# Nanobody edits against an HNH domain-containing protein

The target was an HNH domain-containing protein from Actinomycetes.

Target sequence, possibly a single domain: MTAPSIWDEEFITNWDEPLTRVHVSGRSMGWCEWCGKEKASEKHHRINRSQGGKWHPANIIDLCSADHREVTVNPEWAQSVGLSIPGHPQISPSAVPVRNRPNRQPDLWLHDNYLPAGKNTR

Starting nanobody, numbered sequentially along the chain: QVQLVESGGGLVQPGGSLRLSCAASRSISSALMLGWYRQAPGKERESVASHIIRTPPWYADSVKGRFTISRDNAKNTVYLQMNSLKPEDTAVYYCTTLEDEDGDFSWGQGTQVTVSS

Structure prediction before any mutation:
């Protein structure tokens, strides 16, 4: 038997920035998770880091430059669609979907179950 | 950058099966993610299956139970087994890999799958 590969290691239970970046990229396959049409270029914290937002797949969304800019210049809109989450009261990011996405995309629920699969994932 | 070449597409009747292959120019054992997406003309691209290190394989709801992603590290090949094919599975299928946490994805040229009644 050969030595096990990284593919045989136990599932992630403790997230950090490098692991989160890999999993968010794998979830998005490199595409913006808002518009679905442009390459992602920014890993965006839904709860800001200064407000306790962590490197965790439920808190990080992959955005293209244009949509990342829109979150910055339109914070009330970003909150209304789940791209930003206030630090107070404390809310789990996995309880806040990204909704009303363009091009009839379904609501996006982000979980520590790795990839989005809606509310009925196992 | 890894070069990826998809193969195994073709014309198949509904209910049929195909196995797509994705040959990589370097070892896939060091890849962080292996995945398949598809795109039909005039439609948005759709992530179909992915397997990210240290997580279970993921499948889109539209293909769950019918498609299986797998790999053969000795052959540097990623597979997509597609069973119970439906006309709505008709698309160009693309393989992708991720080699580092912030690197660009590698993409293949795609292989056409046509399911016609």
């Amino acid at each position: 038997m050969t030595a096990p590969s990284i593919w045989d290691e136990e599932f992630i239970t403790n997230w950090d920035e490098p692991l989160t970046r890999v999993h968010v990229s794998g979830r998005s396959m490199g595409w913006c998770e808002w518009c679905g049409k442009e390459k992602a270029s920014e890993k965006h914290h839904r709860i800001n880091r200064s407000q306790g937002g962590k490197w965790h797949p439920a808190n990080i969304i992959d955005l293209c430059s244009a949509d990342h800019r829109e979150v910055t210049v339109n914070p009330e809109w970003a909150q209304s669609v789940g791209l930003s989450i206030p630090g107070h009261p404390q809310i789990s990011p996995s309880a806040v979907p990204v909704r009303n996405r363009p091009n009839r995309q379904p609501d996006l629920w982000l979980h520590d179950n790795y990839l989005p699969a809606g509310k009925n994932t196992r | 950058q890894v070069q990826l070449v998809e193969s195994g597409g073709g014309l198949v009747q509904p209910g049929g099966s195909l196995r797509l292959s994705c040959a990589a120019s370097r070892s896939i054992s060091s890849a962080l993610m292996l995945g398949w997406y598809r795109q039909a003309p005039g439609k948005e691209r759709e992530s179909v299956a992915s397997h990210i290190i240290r997580t279970p394989p993921w499948y889109a709801d539209s293909v769950k139970g019918r498609f299986t992603i797998s790999r053969d590290n000795a052959k540097n090949t990623v597979y997509l087994q597609m069973n119970s094919l439906k006309p709505e599975d008709t698309a160009v299928y693309y393989c992708t890999t991720l080699e580092d946490e912030d690197g660009d994805f590698s993409w293949g040229q795609g292989t056409q799958v046509t399911v016609s009644s």

All structures and effects on binding described here were computed, and none was measured.

## Gly35Tyr and Ile52Pro

Gly35Tyr with Ile52Pro was predicted to impair binding severely. In the starting design, the first incumbent, Gly35 in CDR1 grazed the target's Met29, and Ile52 in CDR2 lay against the target's His23 and Gly26. The variant could not be placed reliably on the target. Tyrosine may have needed more room than glycine left, and proline may have distorted CDR2, but the pairing hid their separate effects.

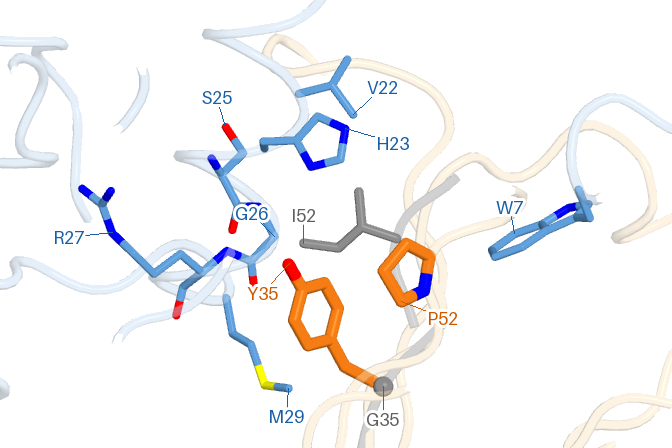
Ile52Pro and Gly35Tyr laid onto the earlier design's pose near target His23, Gly26 and Met29, with old side chains gray, new ones orange and target residues blue. Each close-up shows one of several predicted models, with close polar atoms joined by dashes; the discussion ignores those that don't recur across predictions.

## Pro56Trp

With Pro56Trp, predicted engagement of the target waned sharply. The CDR2 proline had rested on the target's Phe11 and Tyr114, whereas tryptophan met its Glu9 and Pro116. The binder's nearby Arg54 also lost its hydrogen bonds to the backbone of target Glu10 and Ile12. I suspect that the compact, rigid proline had held the loop in register for those bonds.

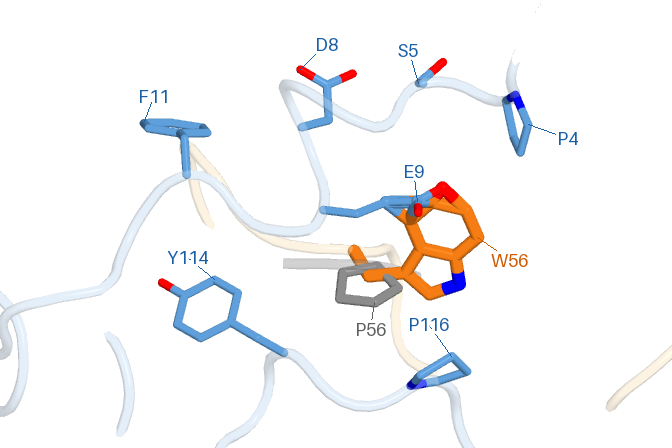
Pro56Trp with target Glu9, Phe11, Tyr114 and Pro116.

## Leu98Phe

Between the incumbent and the Leu98Phe variant, the better predicted binder was the incumbent. Leu98 in CDR3 had only brushed the target's Val22 and Ser25, and phenylalanine made no lasting contact at all. A new salt bridge from binder Asp104 to target Lys39 did not compensate. The flat ring perhaps fitted this edge less well than a branched aliphatic chain.

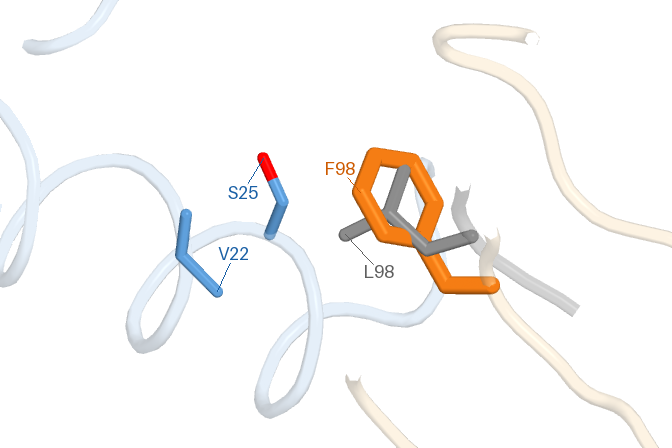
Leu98Phe beside target Val22 and Ser25.

## Ile52Tyr

The Ile52Tyr variant behaved in the models as a badly compromised binder. Isoleucine had sat against the target's His23 and Gly26, and with tyrosine no dependable complex emerged. A glycine lets a partner come right up to the backbone, so this spot probably left little room for a long aromatic side chain.

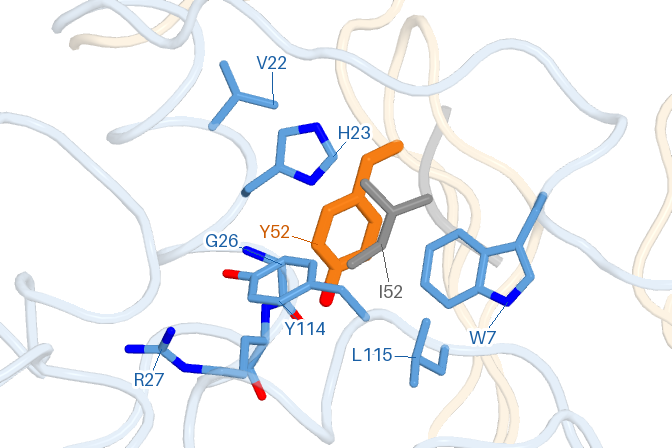
Ile52Tyr among target Val22, His23, Gly26 and Arg27.

## Ala31Ile and Phe105His

Ala31Ile with Phe105His was a probable improvement in binding. Position 31 in CDR1 kept its backbone hydrogen bond to the target's Trp7. In CDR3, histidine covered target Ser25, Met29 and Gly30 as phenylalanine had, and added hydrogen bonds to the backbone of Ser25 and Gly30. The binder's Trp107 gained a hydrogen bond to the backbone of target Met29 and a contact with Gly30, while its Trp58 reached target Pro116.

An imidazole suits exposed backbone because it offers both a flat face and polar nitrogens. That made histidine the more obvious explanation, although neither edit was tested alone. Both were carried into the new incumbent.

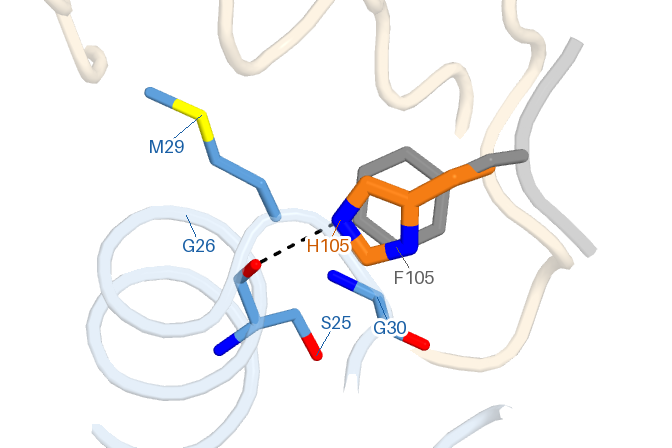
Phe105His against target Ser25, Gly26, Met29 and Gly30.

## Met33Trp

Modelled engagement fell steeply with Met33Trp. The CDR1 methionine had touched the target's Gly26 and Met29, and tryptophan kept only Gly26. Binder Glu101 picked up target Arg21, but the salt bridges from binder Glu44 to target Lys37 and from binder Asp102 to Arg21 disappeared, as did the contact made by binder Trp58. Such scattered losses suggested that the indole had nudged the whole nanobody out of position.

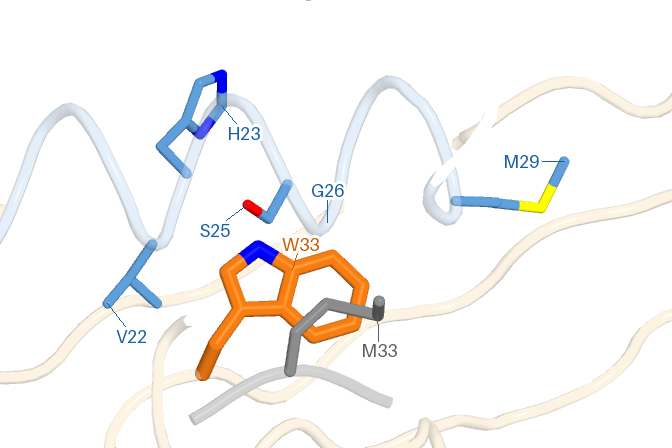
Met33Trp near target Ser25, Gly26 and Met29.

## Ile31Met and Arg54Val

Set against the variant carrying Ile31Met and Arg54Val, the incumbent was by far the better predicted binder. Met31 merely skimmed target Ile6 and Trp7, without the backbone hydrogen bond. Arg54 in CDR2 had formed a salt bridge with target Glu9 and hydrogen bonds to the backbone of Glu10 and Ile12. Valine still touched the latter two but lost those bonds, pairing its backbone with target Ile6 instead. Removing a positive charge from this acidic loop plausibly hurt, though the methionine may have contributed.

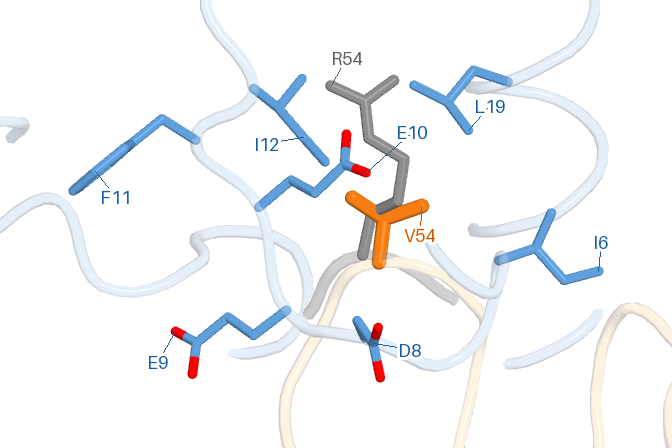
Arg54Val with target Ile6, Glu9, Glu10 and Ile12.

## Ile52Leu and Thr55Gln

The design with Ile52Leu and Thr55Gln came out as a much poorer binder in the predictions. Leucine kept the contacts with target His23 and Gly26. In CDR2, Thr55 had leaned on target Tyr114, while glutamine hydrogen-bonded to that residue's backbone and reached His23. Elsewhere, binder Trp107 lost its hydrogen bond to target Met29, and binder Trp58 and Asp102 lost their partners. The new local bond may have come at the price of the overall fit.

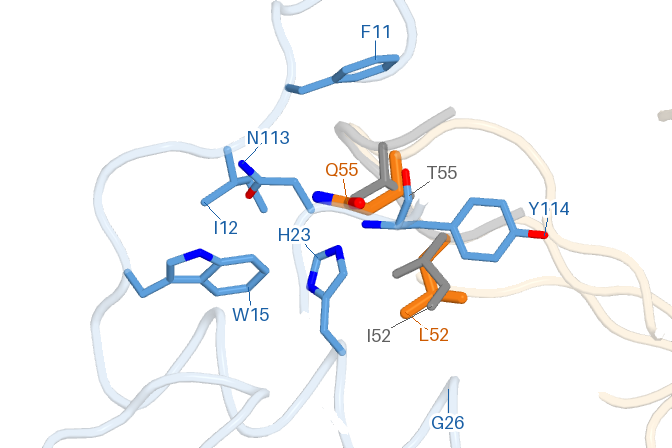
Thr55Gln and Ile52Leu near target His23, Gly26 and Tyr114.

## Leu32Tyr and Ile52Leu

Leu32Tyr with Ile52Leu was a large probable impairment. Tyrosine in CDR1 retained leucine's contact with target Val22 and added Ile6, and Leu52 again met target His23 and Gly26. Binder Ser29 and Glu101 gained contacts with target Ser5 and Val22, respectively, yet the same Trp107, Trp58 and Asp102 interactions vanished from the binder. The shared edit cast suspicion on Leu52, as though isoleucine's branching mattered, but it was never isolated.

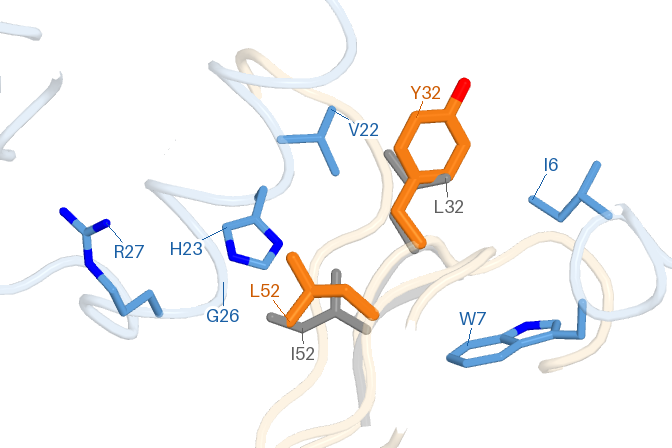
Ile52Leu and Leu32Tyr with target Ile6, Val22, His23 and Gly26.

## Ile53Thr and Glu101Trp

Predicted engagement weakened with Ile53Thr and Glu101Trp. Ile53 in CDR2 had nestled among the target's Ile6, Trp7 and Val22, and the smaller, more polar threonine held none of them. In CDR3, tryptophan extended glutamate's contact with target Pro18 to Glu17 and Arg21, while binder Asp102 lost its salt bridge to Arg21. Extra surface at the rim apparently could not repay the loss of a hydrophobic cluster.

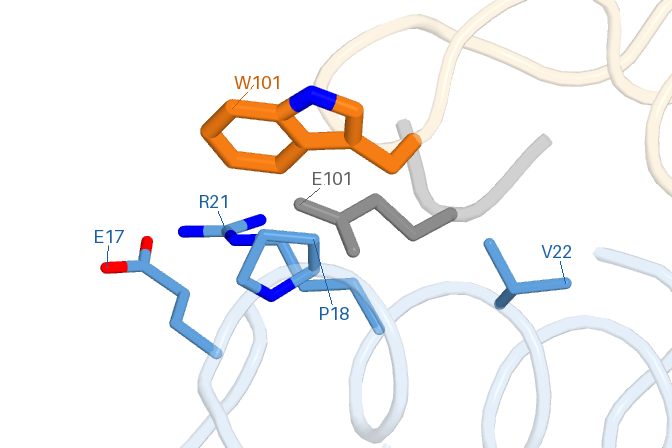
Glu101Trp beside target Glu17, Pro18 and Arg21.

## Thr55Ser

Of the incumbent and the Thr55Ser variant, the better predicted binder was the variant. Threonine had pressed against target Tyr114, whereas serine only lightly touched Phe11, His23 and Tyr114. Binder Trp58 lost target Pro116 and binder Asp102 lost target Arg21, so those interactions were evidently dispensable. The contacts did not explain the gain, though shedding a methyl group may have eased a tight spot. This design became the incumbent.

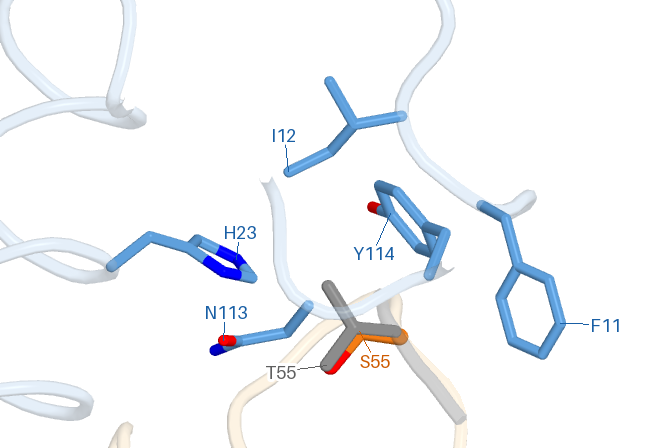
Thr55Ser among target Phe11, His23 and Tyr114.

## Gly35Arg and Arg54Gly

The variant combining Gly35Arg and Arg54Gly was modelled as a severely weakened binder, and its position on the target was uncertain. One edit put a long, charged chain where glycine had just reached target Met29. The other removed the side chain that had paired with target Glu9 and loosened a backbone that had bonded to Ile12. Either could have been enough.

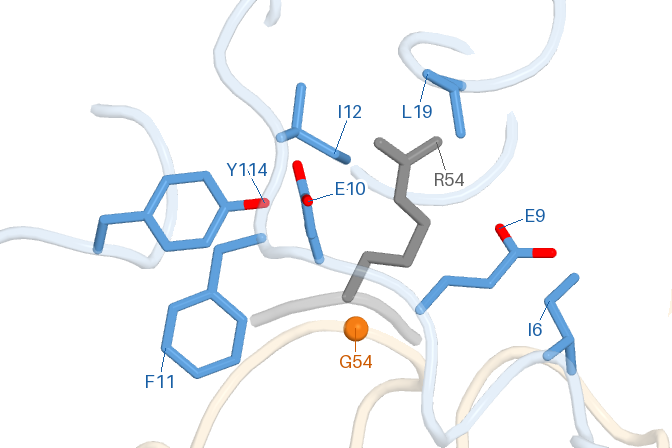
Arg54Gly laid onto the earlier design's pose, near target Glu9, Glu10 and Ile12.

## Ser55Glu

Ser55Glu was expected to impair binding heavily. Glutamate settled against target His23, giving up serine's light contacts with Phe11 and Tyr114. Binder Arg54 lost its hydrogen bonds to target Glu10 and Ile12, and binder Ile31 lost its bond to target Trp7. Together with the glutamine and serine designs, this suggested that position 55 had room only for a short side chain. A negative charge near the target's acidic loop may have added to the cost.

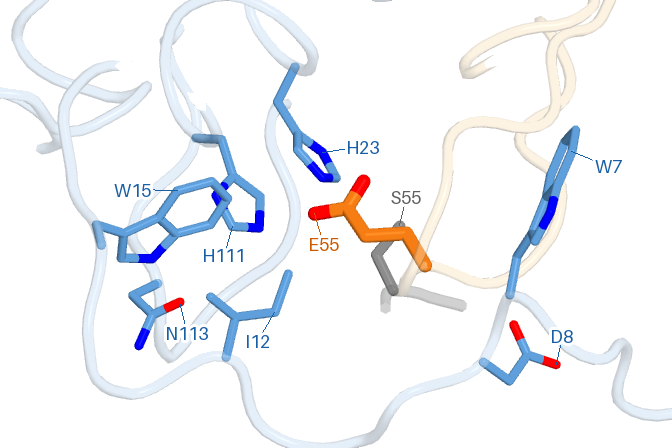
Ser55Glu with target Trp7, Ile12 and His23.

## Ile31Ser and Arg54Trp

With Ile31Ser and Arg54Trp, computed engagement dropped far below the incumbent's. Ser31 lost the backbone bond to target Trp7 and found no stable substitute. Trp54 lay against target Leu19, abandoning arginine's bonds to Glu9, Glu10 and Ile12, and binder Pro56 came off target Phe11. Bulk seemed no replacement for arginine's charge and hydrogen bonding, although here too a second edit shared the blame.

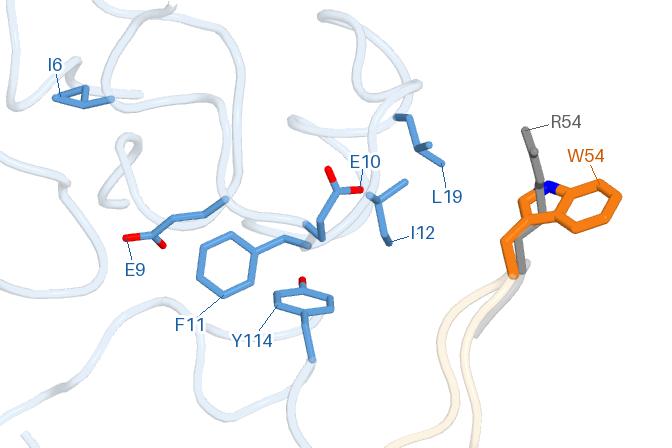
Arg54Trp near target Glu9, Glu10, Ile12 and Leu19.

## Ser50Glu and Pro56Asn

Between the design with Ser50Glu and Pro56Asn and the incumbent, the predictions strongly preferred the incumbent. The variant yielded no trustworthy binding geometry. Ser50 in CDR2 had sat at the fringe of target Met29, an unpromising neighbor for a carboxylate. Asparagine, meanwhile, lacked the rigid ring that Pro56 had set against target Phe11. Both were plausible causes.

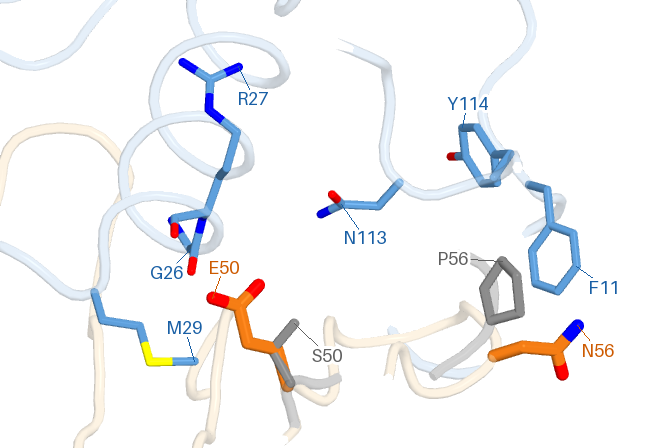
Pro56Asn and Ser50Glu laid onto the earlier design's pose, near target Phe11, Met29 and Tyr114.

## Met33Ala and Leu34Val

The variant with Met33Ala and Leu34Val behaved in the models as an improved binder. Alanine gave up methionine's contact with target Met29 and only grazed Trp7 and Gly26. At position 34, also in CDR1, neither the incumbent's leucine nor the valine touched the target consistently. No new interaction accounted for the gain. Relief of crowding at position 33 would fit the tryptophan result, but valine could also have helped by reshaping the loop's support. Both edits passed into the incumbent.

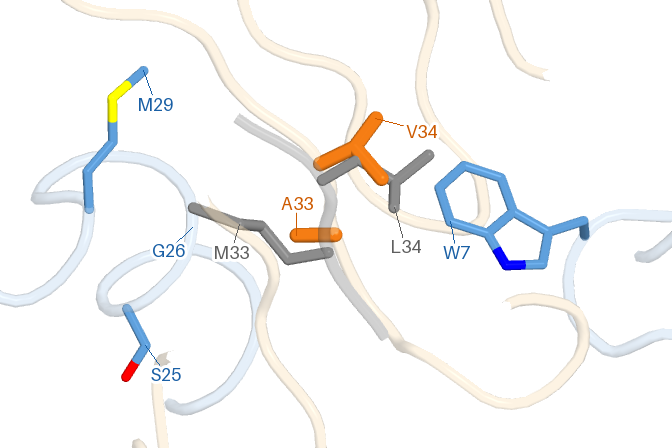
Met33Ala and Leu34Val near target Trp7, Gly26 and Met29.

## Ile31Leu and Gly103Met

Ile31Leu with Gly103Met was a probable wash for binding. Leucine preserved the hydrogen bond to target Trp7, as was reasonable for a bond made by the backbone. In CDR3, Gly103 had brushed target Ser25, while methionine reached out to Ala40 and Ser41. That added surface brought no evident benefit, and the incumbent stayed.

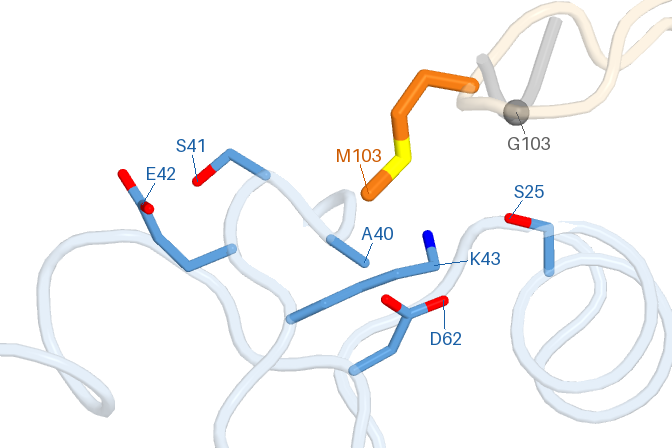
Gly103Met with target Ser25, Ala40 and Ser41.

## What this target wants from a binder

The best design carried Ala31Ile, Met33Ala, Leu34Val, Thr55Ser and Phe105His. It had a confidently modelled interface and was predicted to bind far better than the starting nanobody.

Final sequence: QVQLVESGGGLVQPGGSLRLSCAASRSISSILAVGWYRQAPGKERESVASHIIRSPPWYADSVKGRFTISRDNAKNTVYLQMNSLKPEDTAVYYCTTLEDEDGDHSWGQGTQVTVSS

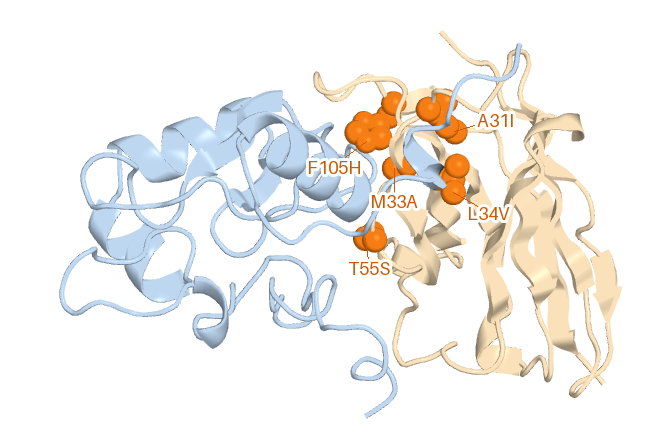
The whole final complex, with the target pale blue, the binder pale orange and side chains that differ from the start as orange spheres.

The predictions favored a closely fitted CDR2. That meant isoleucine at binder position 52 against target His23 and Gly26, a branched hydrophobe at 53 against Ile6, Trp7 and Val22, and arginine at 54 for the loop from Glu9 to Ile12. A short serine at 55 and a proline at 56, resting on target Phe11, completed it.

Around the target's Ser25 to Trp31, the favored arrangement was binder His105 and Trp107 hydrogen-bonding to exposed backbone, with leucine at 98 and small residues at 33, 35 and 50. Binder position 31 held its backbone bond to target Trp7 as alanine, isoleucine or leucine. The framework also contributed, although it was never edited: binder Tyr37 and Ser47 met target Met29, Arg45 met Trp31, Arg71 met Trp7, and Glu44 paired with Lys37.

The clearest things to avoid, from single edits, were large aromatics at binder positions 33, 52, 56 and 98, and glutamate at 55. Paired edits also argued against replacing Ile53 or Arg54 and against enlarging Gly35. Overall, the predictions favored trimming side chains and satisfying the target's backbone over adding bulk.